Swapping side chains on a minibinder for a LuxR family regulator

The target, a LuxR family transcriptional regulator from Bacteroidota (possibly one domain of it): MDNIHPDDQLYFIQFEQKLAIFFRELSIEKILKYKVQYDFRIKDINGKYKRILHQLTIIEHDEYKNLLRSFGIHTDISHIKKDGKPELSFIGFDGEPSFHNIPVESTLFLPAKELFTKREKEVLKLVVNGFLSSEIAERLFISLHTVNTHRKNILRKSNCSTLPELISKTIKEGWV

The starting binder, 64 residues long: MKVVKVGNILNLTLEDMKKLAEKVEEYSEDGIDEVILKDKDDDSDFDEDDLSGKFVAIANLKDF

The site is largely a β-sheet of the target. The binder lays its first helix across the sheet's face, near target Thr57, Ile59 and Phe71, and pairs its third strand, backbone to backbone, with the stretch from target Leu68 to His74. A binder loop just before the helix reaches target Lys35 and Gln55.

All structures here are modelled, so every effect on binding is a prediction, not a measurement. Each candidate is built on the running best and compared with it.

1. Q: How would you rate L14E with E25Q as a change to binding? A: Very harmful, by prediction, and no reliable pose emerges. In the starting helix, Leu14 nestles among target Lys33, Tyr34, Lys35, Thr57 and Phe93, while Glu25 forms a salt bridge with target Arg69. The swaps put a charge into a partly nonpolar patch and remove the charge from an ion pair. Either could be costly, and we cannot separate them. The starting design stays.

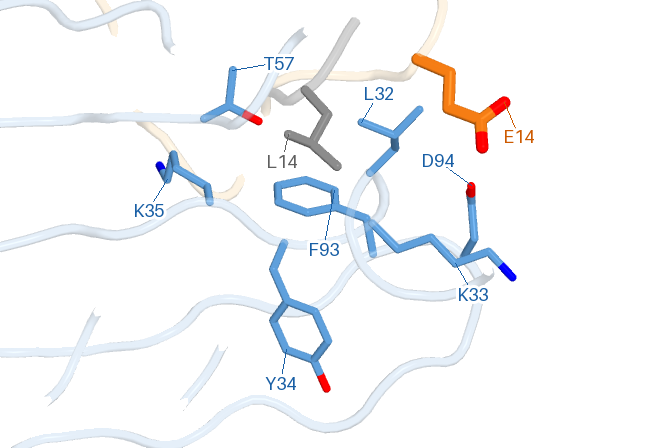
L14E, laid onto the earlier pose near target Lys33, Tyr34, Lys35, Thr57 and Phe93, with the old side chain gray, the new one orange and target residues blue. Dashes in these pictures mark polar contacts in a single prediction; only those that persist from model to model count as bonds in the text.

2. Q: Gain, loss or no change from L20Y? A: Essentially no predicted change. Tyrosine at this helix position rests on target Phe71, as leucine does. Binder Met17 picks up target Ile73, but binder Leu12 and Lys18 give up contacts. The ring seems to be tolerated without adding anything, and the swap is not kept.

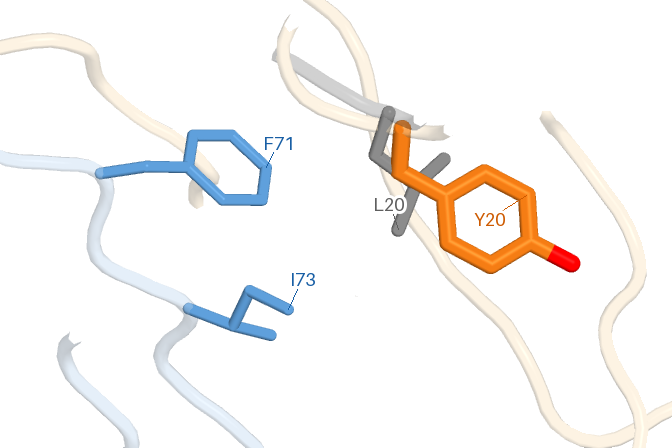
L20Y beside target Phe71 and Ile73.

3. Q: What is the binding consequence of L14M? A: None, or nearly none, in the model. Methionine keeps leucine's contacts with target Tyr34, Lys35, Thr57 and Phe93, and trades target Lys33 for Leu32. One flexible nonpolar side chain can apparently stand in for another here. Leu14 remains.

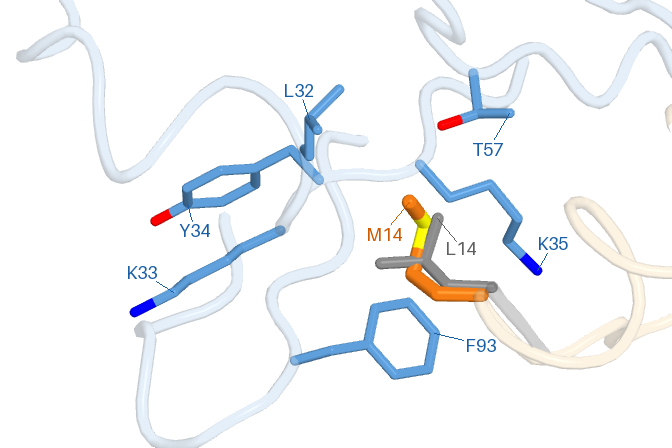
L14M among target Leu32, Lys33, Tyr34, Lys35, Thr57 and Phe93.

4. Q: Might you tell me whether F55N makes this a weaker binder? A: Yes, far weaker by prediction, with no dependable pose. Binder Phe55, in the loop before the third strand, holds target His74 through a backbone hydrogen bond that asparagine could also make, so the contacts do not explain the loss. Perhaps the ring supports the binder's own fold. The swap is dropped.

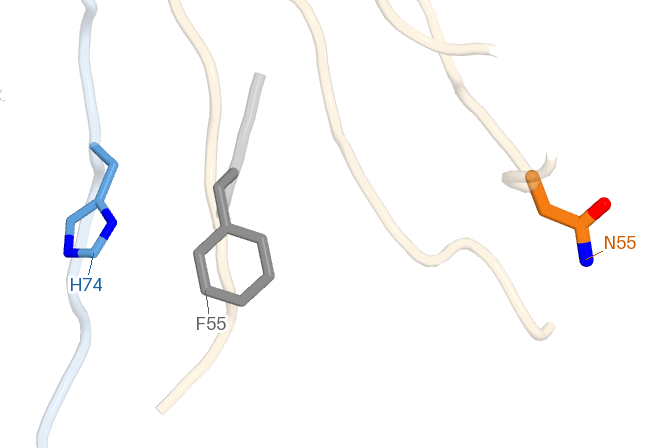
F55N, laid onto the earlier pose near target His74.

5. Q: How does V24L rate? A: Beneficial, the prediction says. Val24, on the helix, only grazes target Phe71, whereas the longer leucine packs against it. The pose also shifts. The backbone partner of target His74 moves along the binder from Phe55 to Ile58, and binder Ala57 and Ala59 release target Gly72 and Ser70. Binder Phe55 now meets target Ile80, and Ala57 meets target Thr75. The gain may come from better coverage of Phe71, the new strand alignment, or both. This candidate becomes the running best.

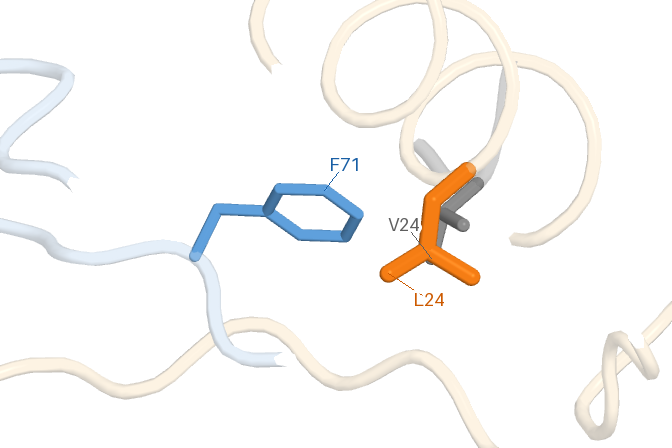
V24L next to target Phe71.

6. Q: Gain, loss or no change from N11E, A21D, E25H and L61Q together? A: A predicted loss. In the loop, Glu11 gives up asparagine's hydrogen bond to target Lys35. On the helix, Asp21 gains a salt bridge to target Arg69, while His25 keeps only a hydrogen bond to it, and binder Asp63 loses its own bridge there. Asp21 also lies against target Ile59 and Phe71, and Gln61, on the strand, against Phe71. Polar groups on this greasy surface are a plausible cost, though no swap is isolated. None is kept.

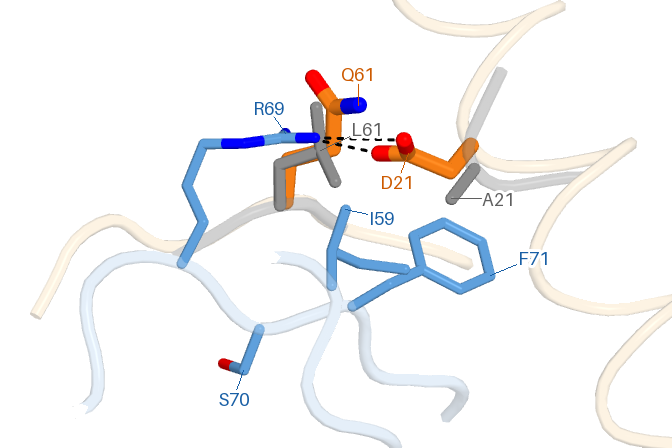
A21D and L61Q near target Ile59, Arg69, Ser70 and Phe71.

7. Q: What verdict describes the effect of L14P with N60F? A: Improvement, as computed. Pro14 touches target Tyr34 and Phe93, where leucine in this pose touches Lys33, Thr57 and Phe93, and proline often suits a helix's first turn. On the strand, Phe60 keeps asparagine's backbone bond to target Gly72 and adds packing on Gly72, Ile73 and His74. Glycine, having no side chain, may leave room for the ring. Binder residues 10 to 12 lose some contacts. The credit belongs to the pair, and both swaps enter the running best.

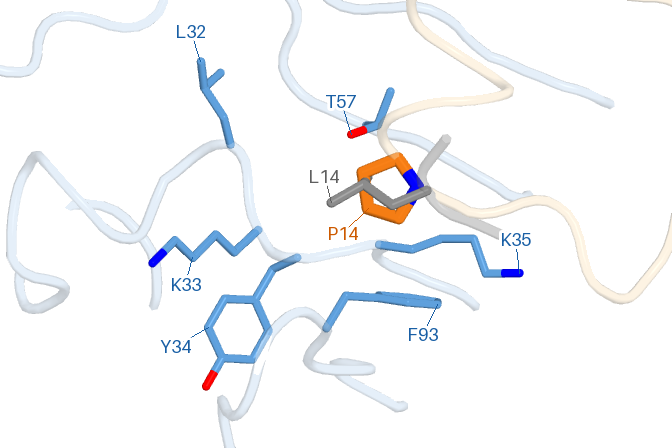
L14P near target Lys33, Tyr34, Thr57 and Phe93.

8. Q: Could you tell me whether K62S weakens binding? A: Not weaker, just about equivalent in the model. This strand position bonds to target Ser70 through its backbone, which serine does just as lysine does. The side chain seems to matter little, and Lys62 stays in the running best.

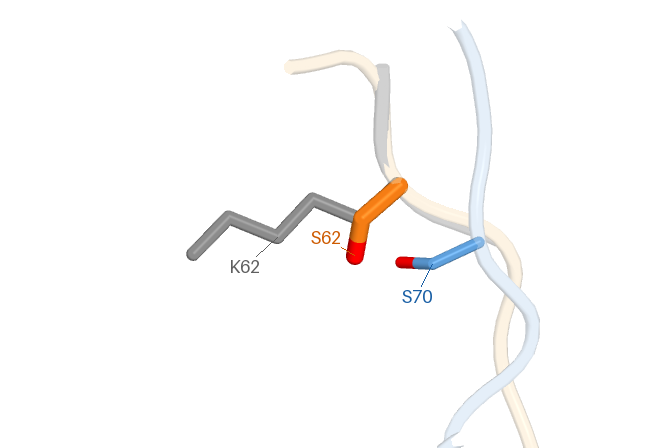
K62S opposite target Ser70.

9. Q: How would you rate L12F, I58R, K62E and F64A in combination? A: Very harmful, the model suggests. All the swapped positions keep their backbone bonds, and Phe12 even adds packing on target Ile73. But at the binder's tip, Phe64 covers target Ile58 and the run from Leu67 to Ser70, whereas alanine reaches only Leu67 and Leu68. The salt bridge from binder Asp63 to target Arg69 goes too. Lost packing is one suspect, and the new charges at strand positions 58 and 62 are others. The set is discarded.

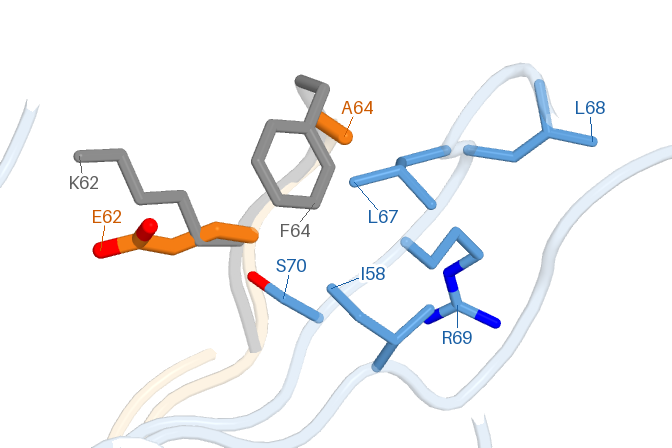
F64A and K62E near target Ile58, Leu67, Leu68, Arg69 and Ser70.

10. Q: Gain, loss or no change from K18R with I58L? A: No appreciable change is predicted. Lys18, on the helix, has no lasting hold on the target, while arginine hydrogen-bonds to the backbone of target Leu32 and leans on target Ile59. Leu58 keeps the backbone bond to target His74, and binder Phe60 gains target His54. Extra contacts need not add up to a better design, and the running best stands.

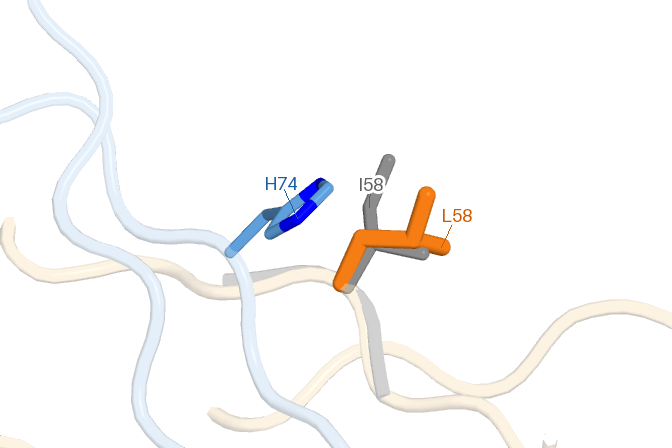
I58L opposite target His74.

11. Q: What follows from L37M? A: Decline, by prediction. Both side chains reach from the binder's second strand to target Ile73, so the contacts offer no explanation. Branched leucine may fill this space more snugly than flexible methionine. Leu37 is retained.

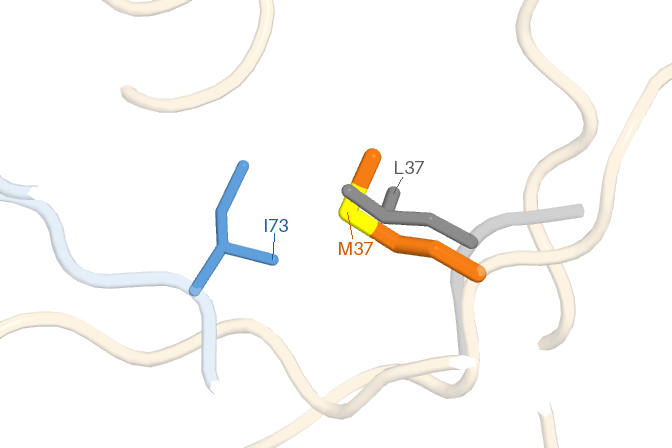
L37M against target Ile73.

12. Q: I wonder, does I58L alone make a weaker binder? A: No, a roughly equivalent one is expected. The backbone bond to target His74 persists, and binder Phe60 again picks up target His54. The two isomers appear interchangeable here, and the swap is not taken up.

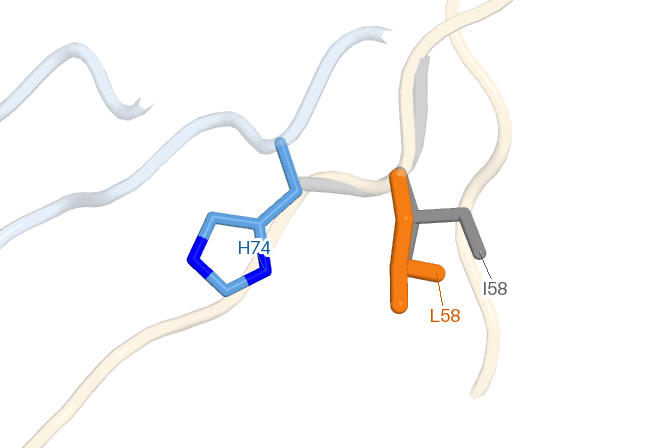
I58L with target His74.

13. Q: What rating would you give F64I? A: About neutral, as modelled. Isoleucine loses the ring's contacts with target Ile58 and Ser70, but still packs on target Leu67, Leu68 and Arg69 and keeps the backbone bond to Leu68. A sizeable nonpolar group seems enough, which also cautions us against blaming those same lost contacts for candidate 9. Phe64 stays.

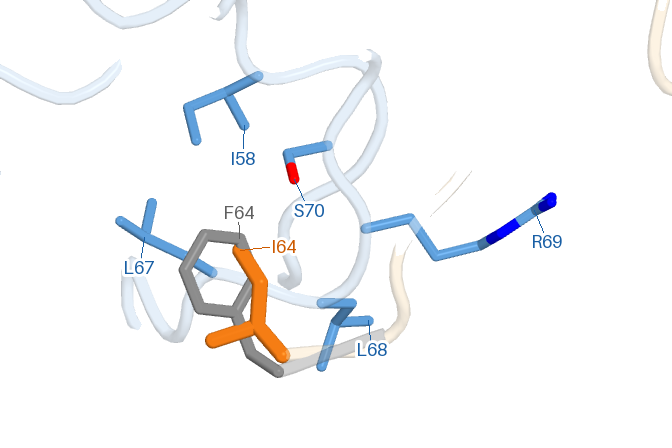
F64I near target Ile58, Leu67, Leu68, Arg69 and Ser70.

14. Q: Gain, loss or no change from L10Y, K18Y, L20Y and A59M? A: A large predicted loss. Tyr10, in the loop, trades a backbone bond to target Lys35 for contacts with target Thr75, Ile77, His79 and Ile80. Tyr18 finds target Leu32 and Thr57 through Ile59, Tyr20 stays on target Phe71, and Met59 adds target Ile73 to alanine's contact with Phe71. Meanwhile, binder Pro14, Ala21 and Phe55 lose target Tyr34, Ile59 and Ile80, respectively. So much added bulk may unseat existing packing, though we cannot single out a swap. All are dropped.

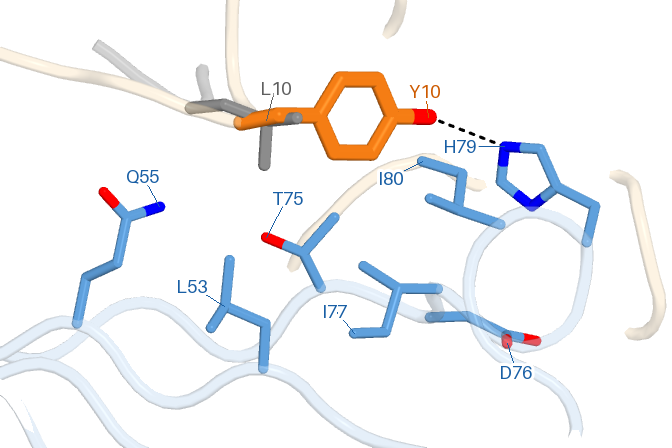
L10Y near target Thr75, Ile77, His79 and Ile80.

15. Q: What verdict sums up K18R, K54H, I58L and K62S together? A: Improvement, according to the prediction. Arg18 bonds to the backbone of target Leu32, Leu58 and Ser62 preserve the strand pairing, and binder Phe60 gains target His54, although binder Asp63 loses its bridge to target Arg69. In the binder's loop, Lys54 only brushes target Asp76 and His79, and its histidine replacement makes no stable contact. K54H is the one swap not already seen in a neutral candidate, but it is not tested alone, and the contacts do not account for the gain. The whole set joins the running best.

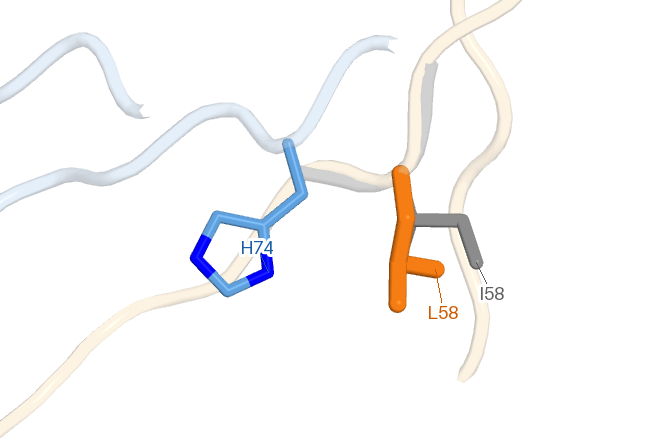
I58L beside target His74.

16. Q: Might F64I make this updated design a weaker binder? A: Not weaker, just about equivalent in the prediction. Isoleucine again holds target Leu67, Leu68 and Arg69 while letting go of target Ile58 and Ser70. The same result on a different background supports the idea that the ring is optional. The running best keeps Phe64.

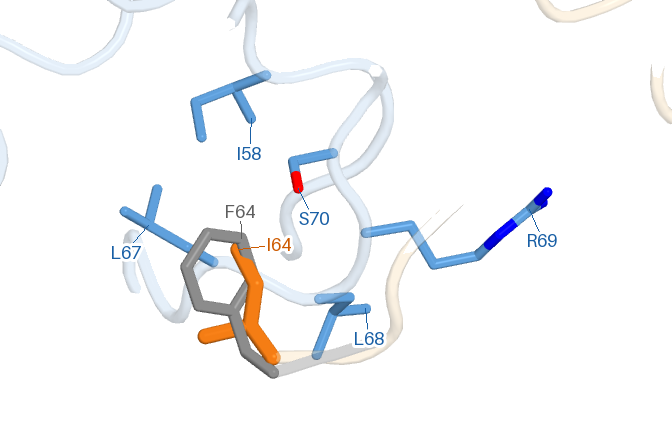
F64I alongside target Ile58, Leu67, Leu68, Arg69 and Ser70.

17. Q: How would you rate D42N? A: Beneficial, as computed. Neither residue at this binder loop position makes a lasting contact with the target, so the effect is presumably indirect. Binder His54 now hydrogen-bonds to target His79 and packs on His79 and Ile80. Removing a negative charge from an acidic stretch of the binder may let its loops settle differently, although the contacts cannot show how. The swap enters the running best.

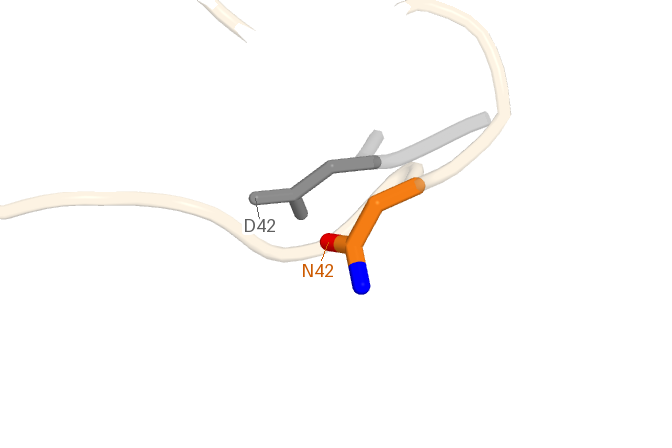
D42N, with no target residue close enough to be drawn.

Candidate 17 is the best design overall, carrying L14P, K18R, V24L, D42N, K54H, I58L, N60F and K62S. It is predicted to bind far better than the start, and its interface is modelled with confidence.

Its sequence: MKVVKVGNILNLTPEDMRKLAEKLEEYSEDGIDEVILKDKDNDSDFDEDDLSGHFVALAFLSDF

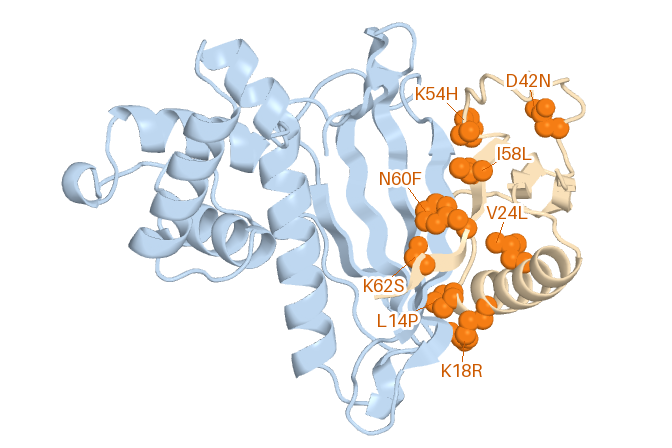
The whole final complex, with the target pale blue, the binder pale orange and the side chains that differ from the start as orange spheres.

What, then, does this target want? The predictions favor nonpolar cover for target Phe71 and its neighbors Ile59 and Ile73, supplied by binder Met17, Leu20, Ala21, Leu24, Leu37, Ala59 and Leu61. Leucine does better than valine at 24 and better than methionine at 37. They also favor a strand whose positions 58, 60, 62 and 64 pair with target His74, Gly72, Ser70 and Leu68. Along it, 58 accepts isoleucine or leucine, 62 lysine or serine, and 64 phenylalanine or isoleucine. Phenylalanine at 60 is favored in company with proline at 14, where a nonpolar residue meets target Tyr34 and Phe93.

Around the rim, the best model has backbone bonds from the binder's early loop to target Lys35 and Gln55, Arg18 on the backbone of target Leu32, Glu25 paired with target Arg69, and His54 against target His79, apparently helped by neutral Asn42. The predictions argue against asparagine in place of Phe55. With less certainty, since these swaps come in groups, they also argue against charged or polar groups on the nonpolar face, giving up Glu25, trimming position 64 to alanine, and adding several bulky side chains at once.